Redesigning a nanobody against ZapA

The target is the cell division protein ZapA from Bacteroidia, possibly just one domain of it: MDIKNEELRDVCVEALDCLNKPGNGAYDELKSKLEYVIGSYNYDKNPVGLFEIGHLALAALEEISADKPRKVKKVLLKNLKESLLQKVEA

The binder starts as this nanobody: QLQLVESGGGLVQAGGSMRLSCAASGSITGYIVGWHRQAPGKQRELVAAILGDVTRYDDSVKGRFTISRDNTKNTVYLQMNSLKVEDTAVYYCARGVSLGEDGFDYWGQGTQVTVSS

The predicted pose of the binder on its target:
Amino acid sequence: MDIKNEELRDVCVEALDCLNKPGNGAYDELKSKLEYVIGSYNYDKNPVGLFEIGHLALAALEEISADKPRKVKKVLLKNLKESLLQKVEA
Amino acid sequence: QLQLVESGGGLVQAGGSMRLSCAASGSITGYIVGWHRQAPGKQRELVAAILGDVTRYDDSVKGRFTISRDNTKNTVYLQMNSLKVEDTAVYYCARGVSLGEDGFDYWGQGTQVTVSS
Repeated sequence: MDIKNEELRDVCVEALDCLNKPGNGAYDELKSKLEYVIGSYNYDKNPVGLFEIGHLALAALEEISADKPRKVKKVLLKNLKESLLQKVEA
Repeated sequence: QLQLVESGGGLVQAGGSMRLSCAASGSITGYIVGWHRQAPGKQRELVAAILGDVTRYDDSVKGRFTISRDNTKNTVYLQMNSLKVEDTAVYYCARGVSLGEDGFDYWGQGTQVTVSS
């Protein structure tokens, strides 16, 4: 078990929870992709989708934060960036 | 098609400083930009990476190198201080989604840095 991949999965769940708040209907396709890659990771522990869709989630959360900063916690943005910017071991 | 162009390399004496620039032809917002280097006869290695305001460094350069970005210019910089002869390499910038082996999908042509004793 890769603890850093588990951390990335957990922060992706938090990002999804944030996107599920009212007013974020423009992100429905992204929400569906996040649900899929979280489920896929939970099943086979392959983190590739988490990295790919995690970057899309980061972009969306930063867009929301630029418009309405109170809708996105700064710590979520920081944790997502740190998890995405981790060294991946084979 | 995103293009990355490195500049700023050259010859410098040990103990000196140099700043590398990586100009992107399009937006790099939301992606990792990494500086890599390859010394003669060695494998390419990640030196520093940036995603937004978060950075990571190889242990061999911590405290000496600083990666930064200017989003208005689509440019990422590598400030190199206290240079050592072992820092001699071709330096490449790259963009990607992870630090893993296949995580970088666009690469620059490289710029030579030579540190003389």

The site on ZapA combines a helical surface (Phe51, His55, Leu58, Lys81, Glu82, Leu84 and Leu85) with a loop (Gln86, Lys87 and Val88). Numbering is sequential along each chain, with no antibody scheme. All structures and binding effects here are computed, not measured. Each candidate is built on the best design so far, called the template.

The first candidate is I50W/V54Y, in CDR2. Binder Ile50 grazes target Leu85, while binder Val54 rests against the target's Lys81, Glu82 and Leu85. With these changes, ZapA is predicted to be engaged far worse than by the template. No reliable pose emerges, perhaps because two large rings cannot fit beside the helix.

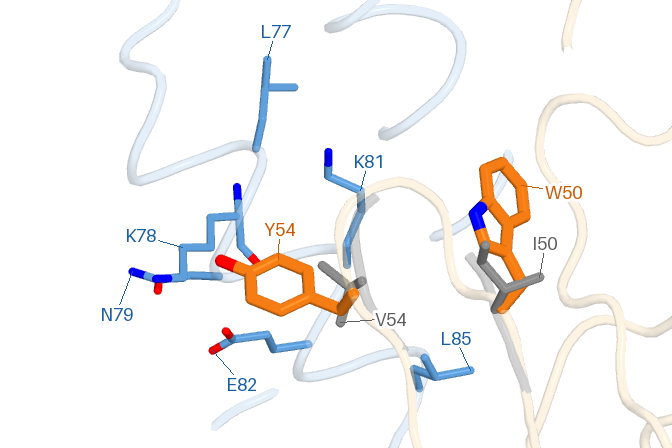
I50W/V54Y laid onto the template's pose near target Lys81, Glu82 and Leu85, with old side chains gray, new ones orange and target residues blue. Throughout, dashed lines are the polar contacts of just the one model drawn; the text counts only contacts that most of the models share.

Y31L/L51H changes binder Tyr31, which brushes target His55, and binder Leu51, which nestles among the target's His55, Leu58, Lys81, Leu84 and Leu85. Introducing the pair sharply lowers predicted affinity. The binder's placement becomes uncertain, and polar histidine is plausibly a poor match for that leucine-rich patch.

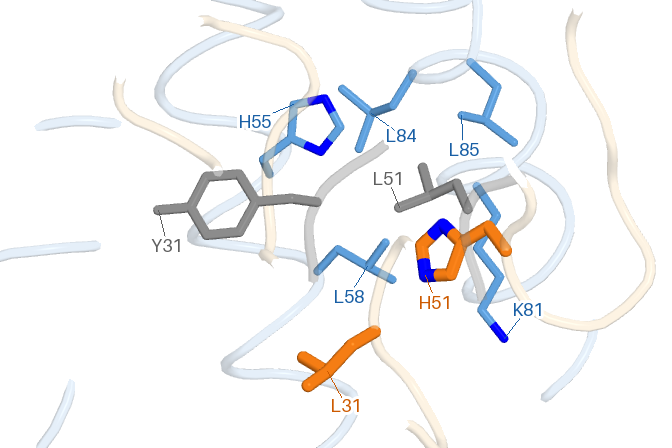
Y31L/L51H with target His55, Leu58, Lys81, Leu84 and Leu85.

L51F/G100R puts a ring in place of the same leucine and replaces binder Gly100, a CDR3 residue just within reach of target Val88. The computed effect on affinity is strongly detrimental, with no trustworthy pose. Phenylalanine keeps the position hydrophobic, so shape may matter too, although the arginine could also be responsible.

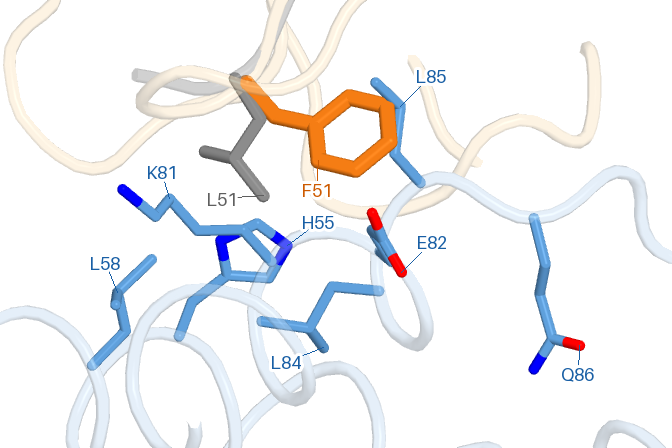
L51F laid onto the template's pose among target His55, Leu58, Leu84 and Leu85.

D53Y/L99W replaces binder Asp53, which forms a salt bridge with target Lys81, and binder Leu99, which lies along the target's Leu85, Gln86 and Lys87. It is expected to weaken binding greatly. The new contacts are unresolved, but uncharged tyrosine cannot keep the salt bridge, and tryptophan may crowd the target loop.

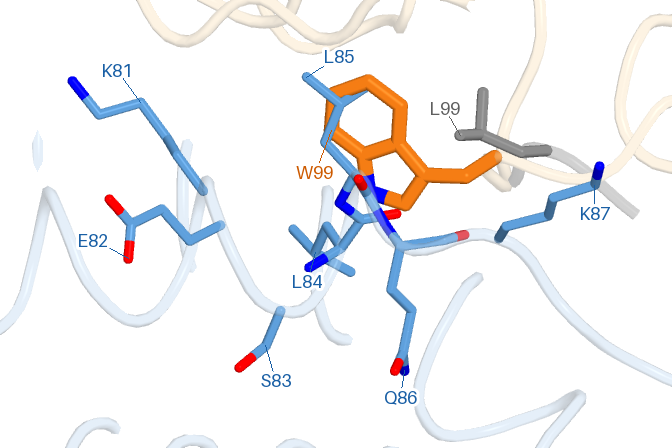
L99W laid onto the template's pose beside target Leu85, Gln86 and Lys87.

I32V/G100L shortens binder Ile32, a CDR1 residue set against target His55 and Leu85, and gives binder Gly100 a side chain near target Val88. This variant is predicted to lose affinity. It has no dependable pose. Valine may leave a gap, or losing glycine may restrict the shapes CDR3 can adopt.

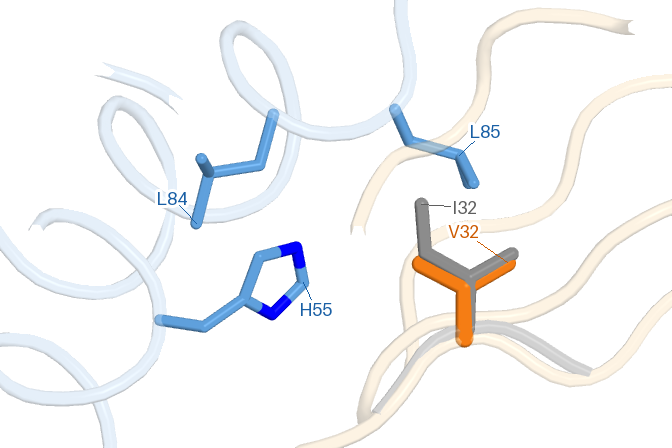
I32V laid onto the template's pose with target His55, Leu84 and Leu85.

I32W/S98L enlarges that same isoleucine and replaces binder Ser98, which leans on target Phe51. With both in place, modelled binding is much poorer than the template's. No clear arrangement appears, and the space beside target His55 and Leu85 may be too tight for tryptophan.

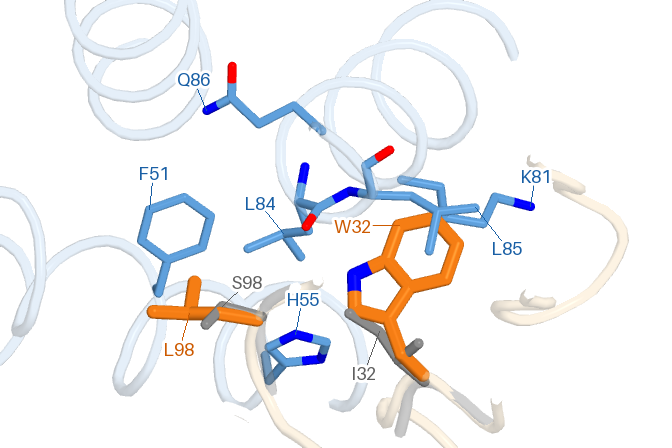
I32W/S98L laid onto the template's pose near target Phe51, His55 and Leu85.

I32L/R56P alters the binder's Ile32 and Arg56, both in contact with target Leu85. Introducing it greatly reduces predicted affinity and leaves the pose in doubt. Leucine branches differently from isoleucine, but proline seems the likelier problem, since it removes a long side chain and constrains the CDR2 backbone.

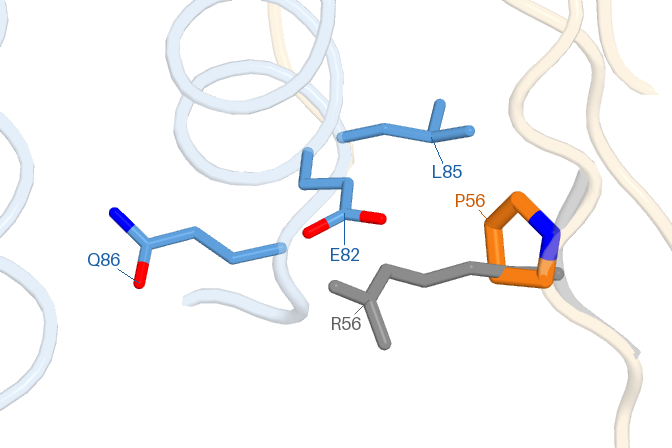
R56P laid onto the template's pose near target Glu82, Leu85 and Gln86.

V54S/V97Y replaces binder Val54, next to target Lys81, Glu82 and Leu85, and binder Val97, which touches target His55 and hydrogen bonds to it through its own backbone. The predicted effect is severely detrimental, and the complex cannot be placed with confidence. Serine may give up useful nonpolar contact, while tyrosine may be too bulky.

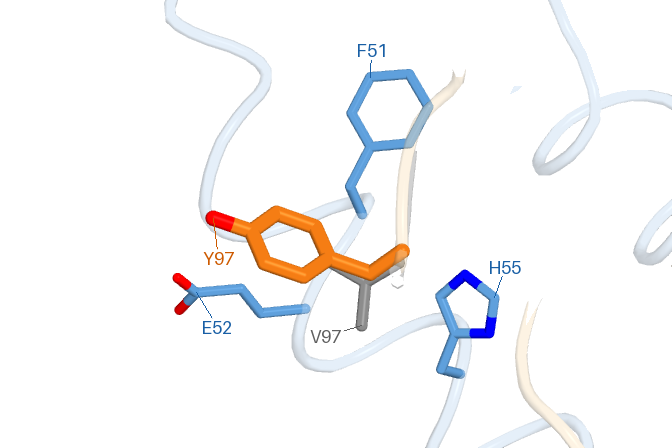
V97Y with target Phe51, Glu52 and His55.

L99K/D102N makes CDR3 more positive. Binder Leu99 lies along target Leu85, Gln86 and Lys87, whereas binder Asp102 has no consistent partner. The pair is expected to improve binding, and it becomes the template.

The pose shifts. Binder Lys99 holds no stable contact, but binder Asn102 meets the target's Phe51, Lys87, Val88 and Glu89, hydrogen bonding to the Lys87 backbone and pairing backbone to backbone with Glu89. Binder Ile32 reaches target Val88, and binder Arg56 bonds to the target backbone at Gln86 and Val88. Meanwhile, target His55 loses its hydrogen bonds with the binder's Gly30 and Val97 and its contact with binder Leu51. The added grip on the loop probably outweighs those losses.

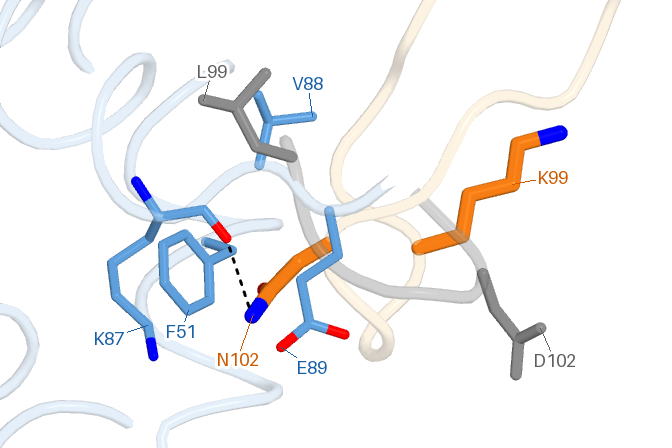
L99K/D102N near target Phe51, Lys87, Val88 and Glu89, with the earlier binder laid onto the candidate's pose.

K99D/E101P changes the binder's Lys99 and Glu101, neither of which touches ZapA steadily. The variant is predicted to gain a great deal of affinity and is carried forward as the template.

The pose moves again. Binder Asp99 sits against target Lys87 and hydrogen bonds to the backbone of target Val88. Target His55 recovers its bond with binder Gly30 and its contact with binder Leu51. Binder Arg56 trades its bonds to target Gln86 and Val88 for contact with Lys87, and binder Ile32 leaves target Val88. Aspartate plausibly suits a loop offering a positive lysine and an accessible backbone. Binder Pro101 makes no lasting contact but may stiffen CDR3, so neither change can take sole credit.

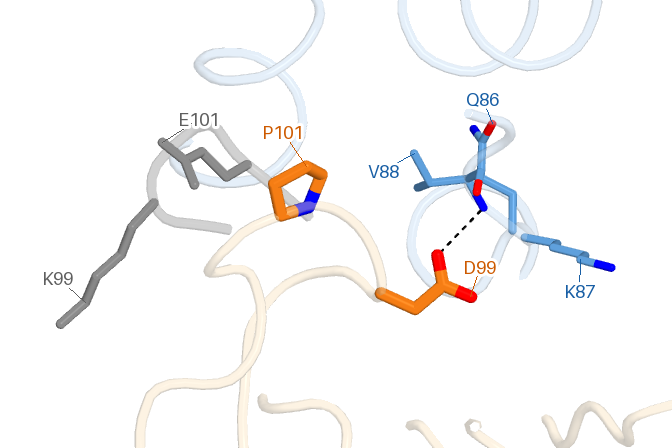
K99D/E101P near target Gln86, Lys87 and Val88, with the earlier binder laid onto the candidate's pose.

Y31L/T55N involves the rim of the interface, where binder Tyr31 skims target His55 and binder Thr55 skims target Leu85. With these changes, ZapA is predicted to be held far less well. Binder Leu31 has no regular contact and Asn55 stays marginal, while binder Asp99 gains contact with target Leu85 but loses its bond to Val88. That loss may contribute, though the local contacts do not explain so large a drop.

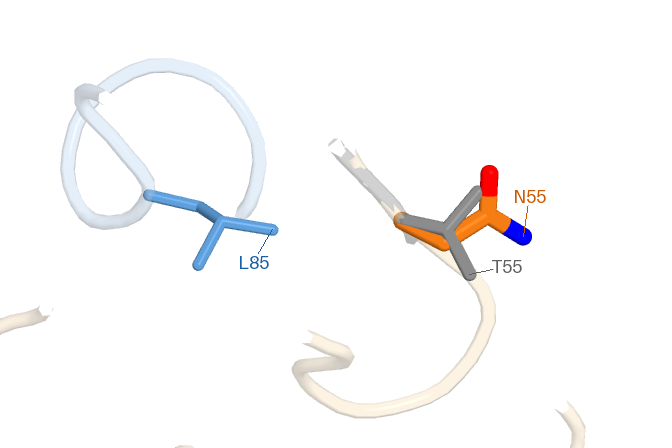
T55N beside target Leu85.

I50L/R56Y swaps binder Ile50, at the edge of target Leu85, and binder Arg56, which now bonds to that leucine's backbone and stretches along target Leu85, Gln86 and Lys87. Introducing the pair lowers computed affinity steeply. In a shifted pose, binder Leu50 remains peripheral, binder Tyr56 keeps only target Lys87, and binder Asp99 loses its bond to target Val88. Tyrosine likely cannot reproduce arginine's flexible reach and hydrogen bonding.

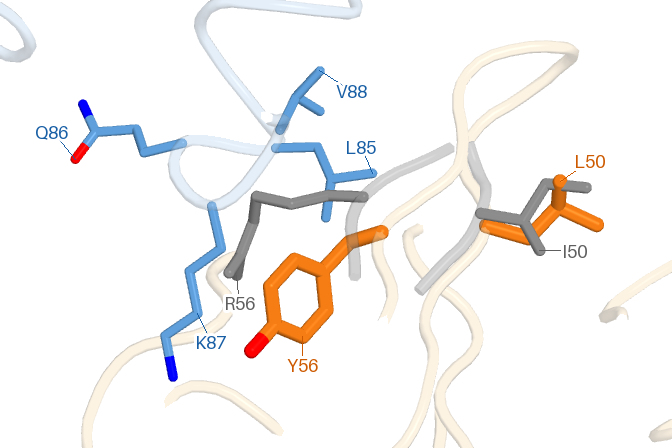
I50L/R56Y with target Leu85, Gln86, Lys87 and Val88.

L51D/D99W replaces binder Leu51, in the target's leucine-rich patch, and binder Asp99, at target Lys87 and Val88. The expected effect is highly detrimental, with no credible pose. Burying a charge among leucines is probably costly, as is giving up the aspartate's hydrogen bond.

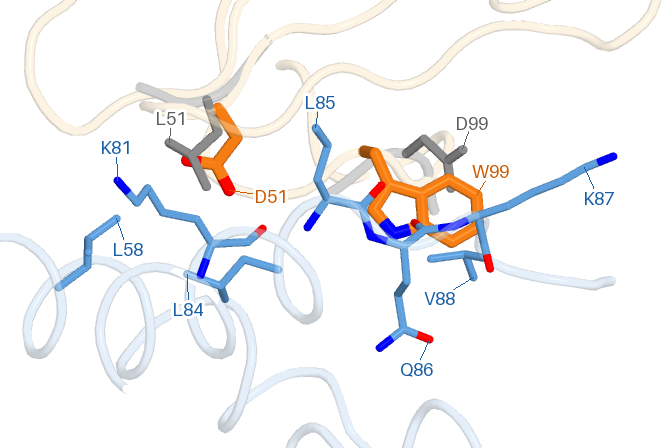
L51D/D99W laid onto the template's pose near target Leu58, Leu84, Leu85, Lys87 and Val88.

L51W/R56D enlarges binder Leu51 in the same patch and reverses the charge of binder Arg56, beside target Leu85 through Lys87. It is expected to weaken binding drastically. The geometry is uncertain, but tryptophan may overfill the patch, and aspartate cannot donate hydrogen bonds as arginine does.

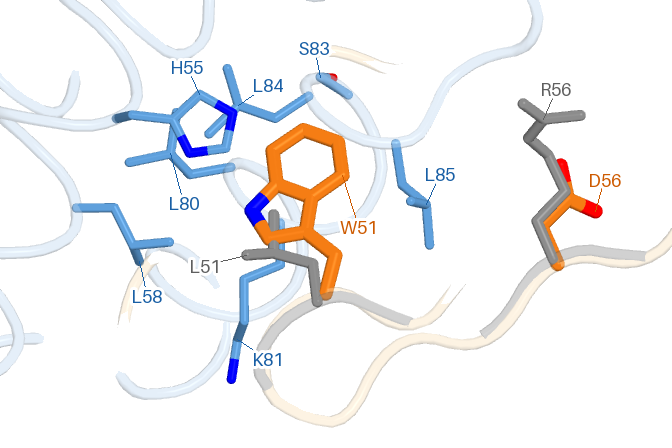
L51W/R56D laid onto the template's pose near target His55, Leu58, Leu84 and Leu85.

I50F/T55A changes the binder's Ile50 and Thr55, each only lightly touching target Leu85. The variant is predicted to lose much of its affinity and has no convincing pose. Such faint contacts do not explain this, though these residues might support the shape of CDR2.

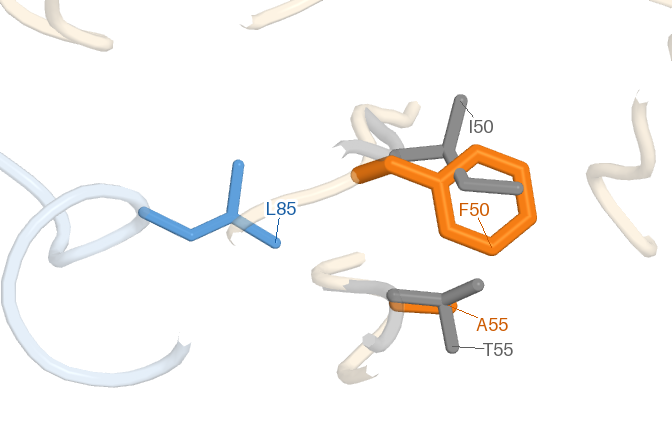
I50F/T55A laid onto the template's pose beside target Leu85.

L51V/D99S shrinks binder Leu51, among the target's leucines, and binder Asp99, against target Lys87 and Val88. With the smaller residues, predicted binding falls far below the template's, and no pose is well supported. Valine may underfill the patch, while serine lacks aspartate's charge and reach.

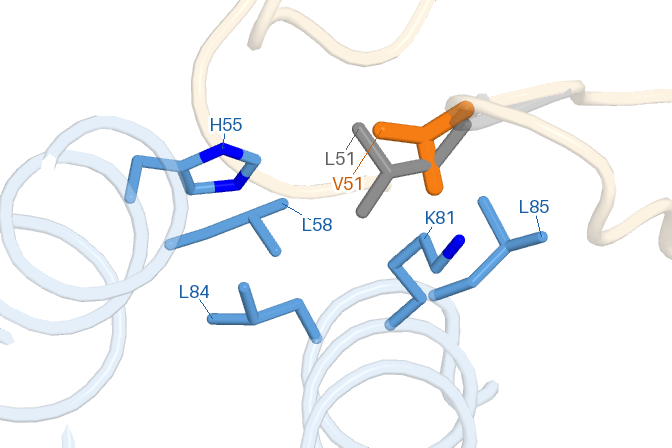
L51V laid onto the template's pose among target His55, Leu58, Lys81, Leu84 and Leu85.

V97Q/D99I replaces binder Val97, at target His55, and binder Asp99, at target Lys87 and Val88. Introducing it cuts predicted affinity heavily. Binder Gln97 preserves valine's contact and backbone bond. Binder Ile99 lies along target Leu85, Gln86 and Lys87 without bonding to Val88, and binder Arg56 loses target Lys87. This suggests that nonpolar contact is a poor substitute for aspartate here, although glutamine may share the blame.

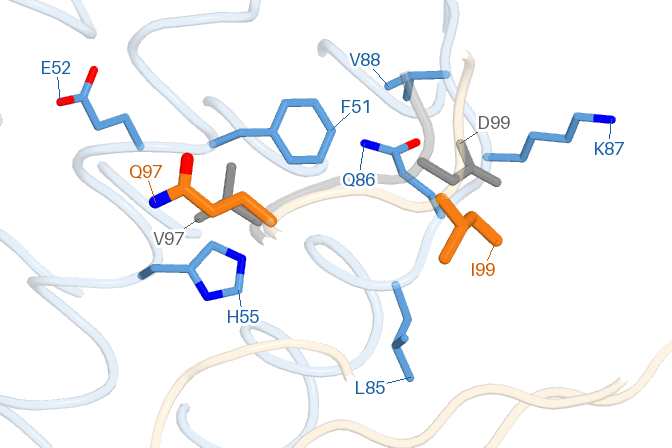
V97Q/D99I with target His55, Leu85, Gln86, Lys87 and Val88.

The best design overall carries L99D/E101P/D102N and is predicted to bind far better than the starting nanobody: QLQLVESGGGLVQAGGSMRLSCAASGSITGYIVGWHRQAPGKQRELVAAILGDVTRYDDSVKGRFTISRDNTKNTVYLQMNSLKVEDTAVYYCARGVSDGPNGFDYWGQGTQVTVSS

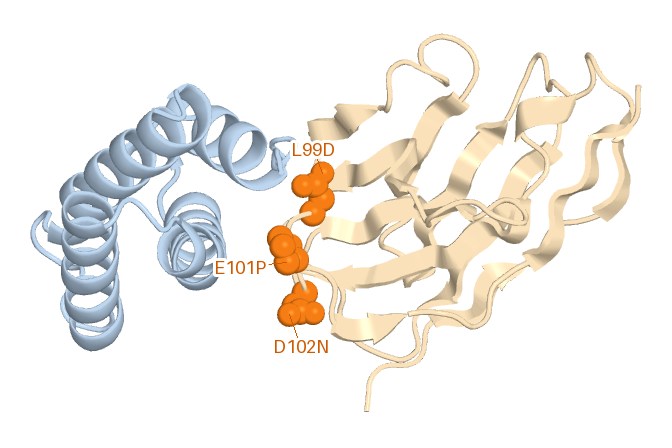
The whole final complex, with ZapA pale blue, the binder pale orange and the L99D/E101P/D102N side chains as orange spheres.

The predictions favor a binder that covers the target's His55 and Leu85 with medium-sized aliphatic side chains and meets the adjoining loop with polar ones. In the confidently modelled final interface, the binder's Ile32, Leu51 and Val54 form the core, with its Asp53 pairing with target Lys81. The backbones of binder Gly30 and Val97 bond to target His55, and the small binder Ser98 rests on target Phe51. Toward the loop, the favored binder residues are Arg56 and Asp99, both hydrogen bonding to the target backbone. Binder Pro101 and Asn102 accompany the predicted gains, though neither is among the main final contacts.

Because every change comes paired, the warnings about single positions are inferences. The predictions disfavor aromatic, polar or smaller replacements for binder Leu51, reshaping its Ile32 or Val54, and giving up its Asp53, Arg56 or Asp99. They also argue against adding bulky rings around this site, or treating the binder's lightly touching Tyr31, Ile50 and Thr55 as free to change.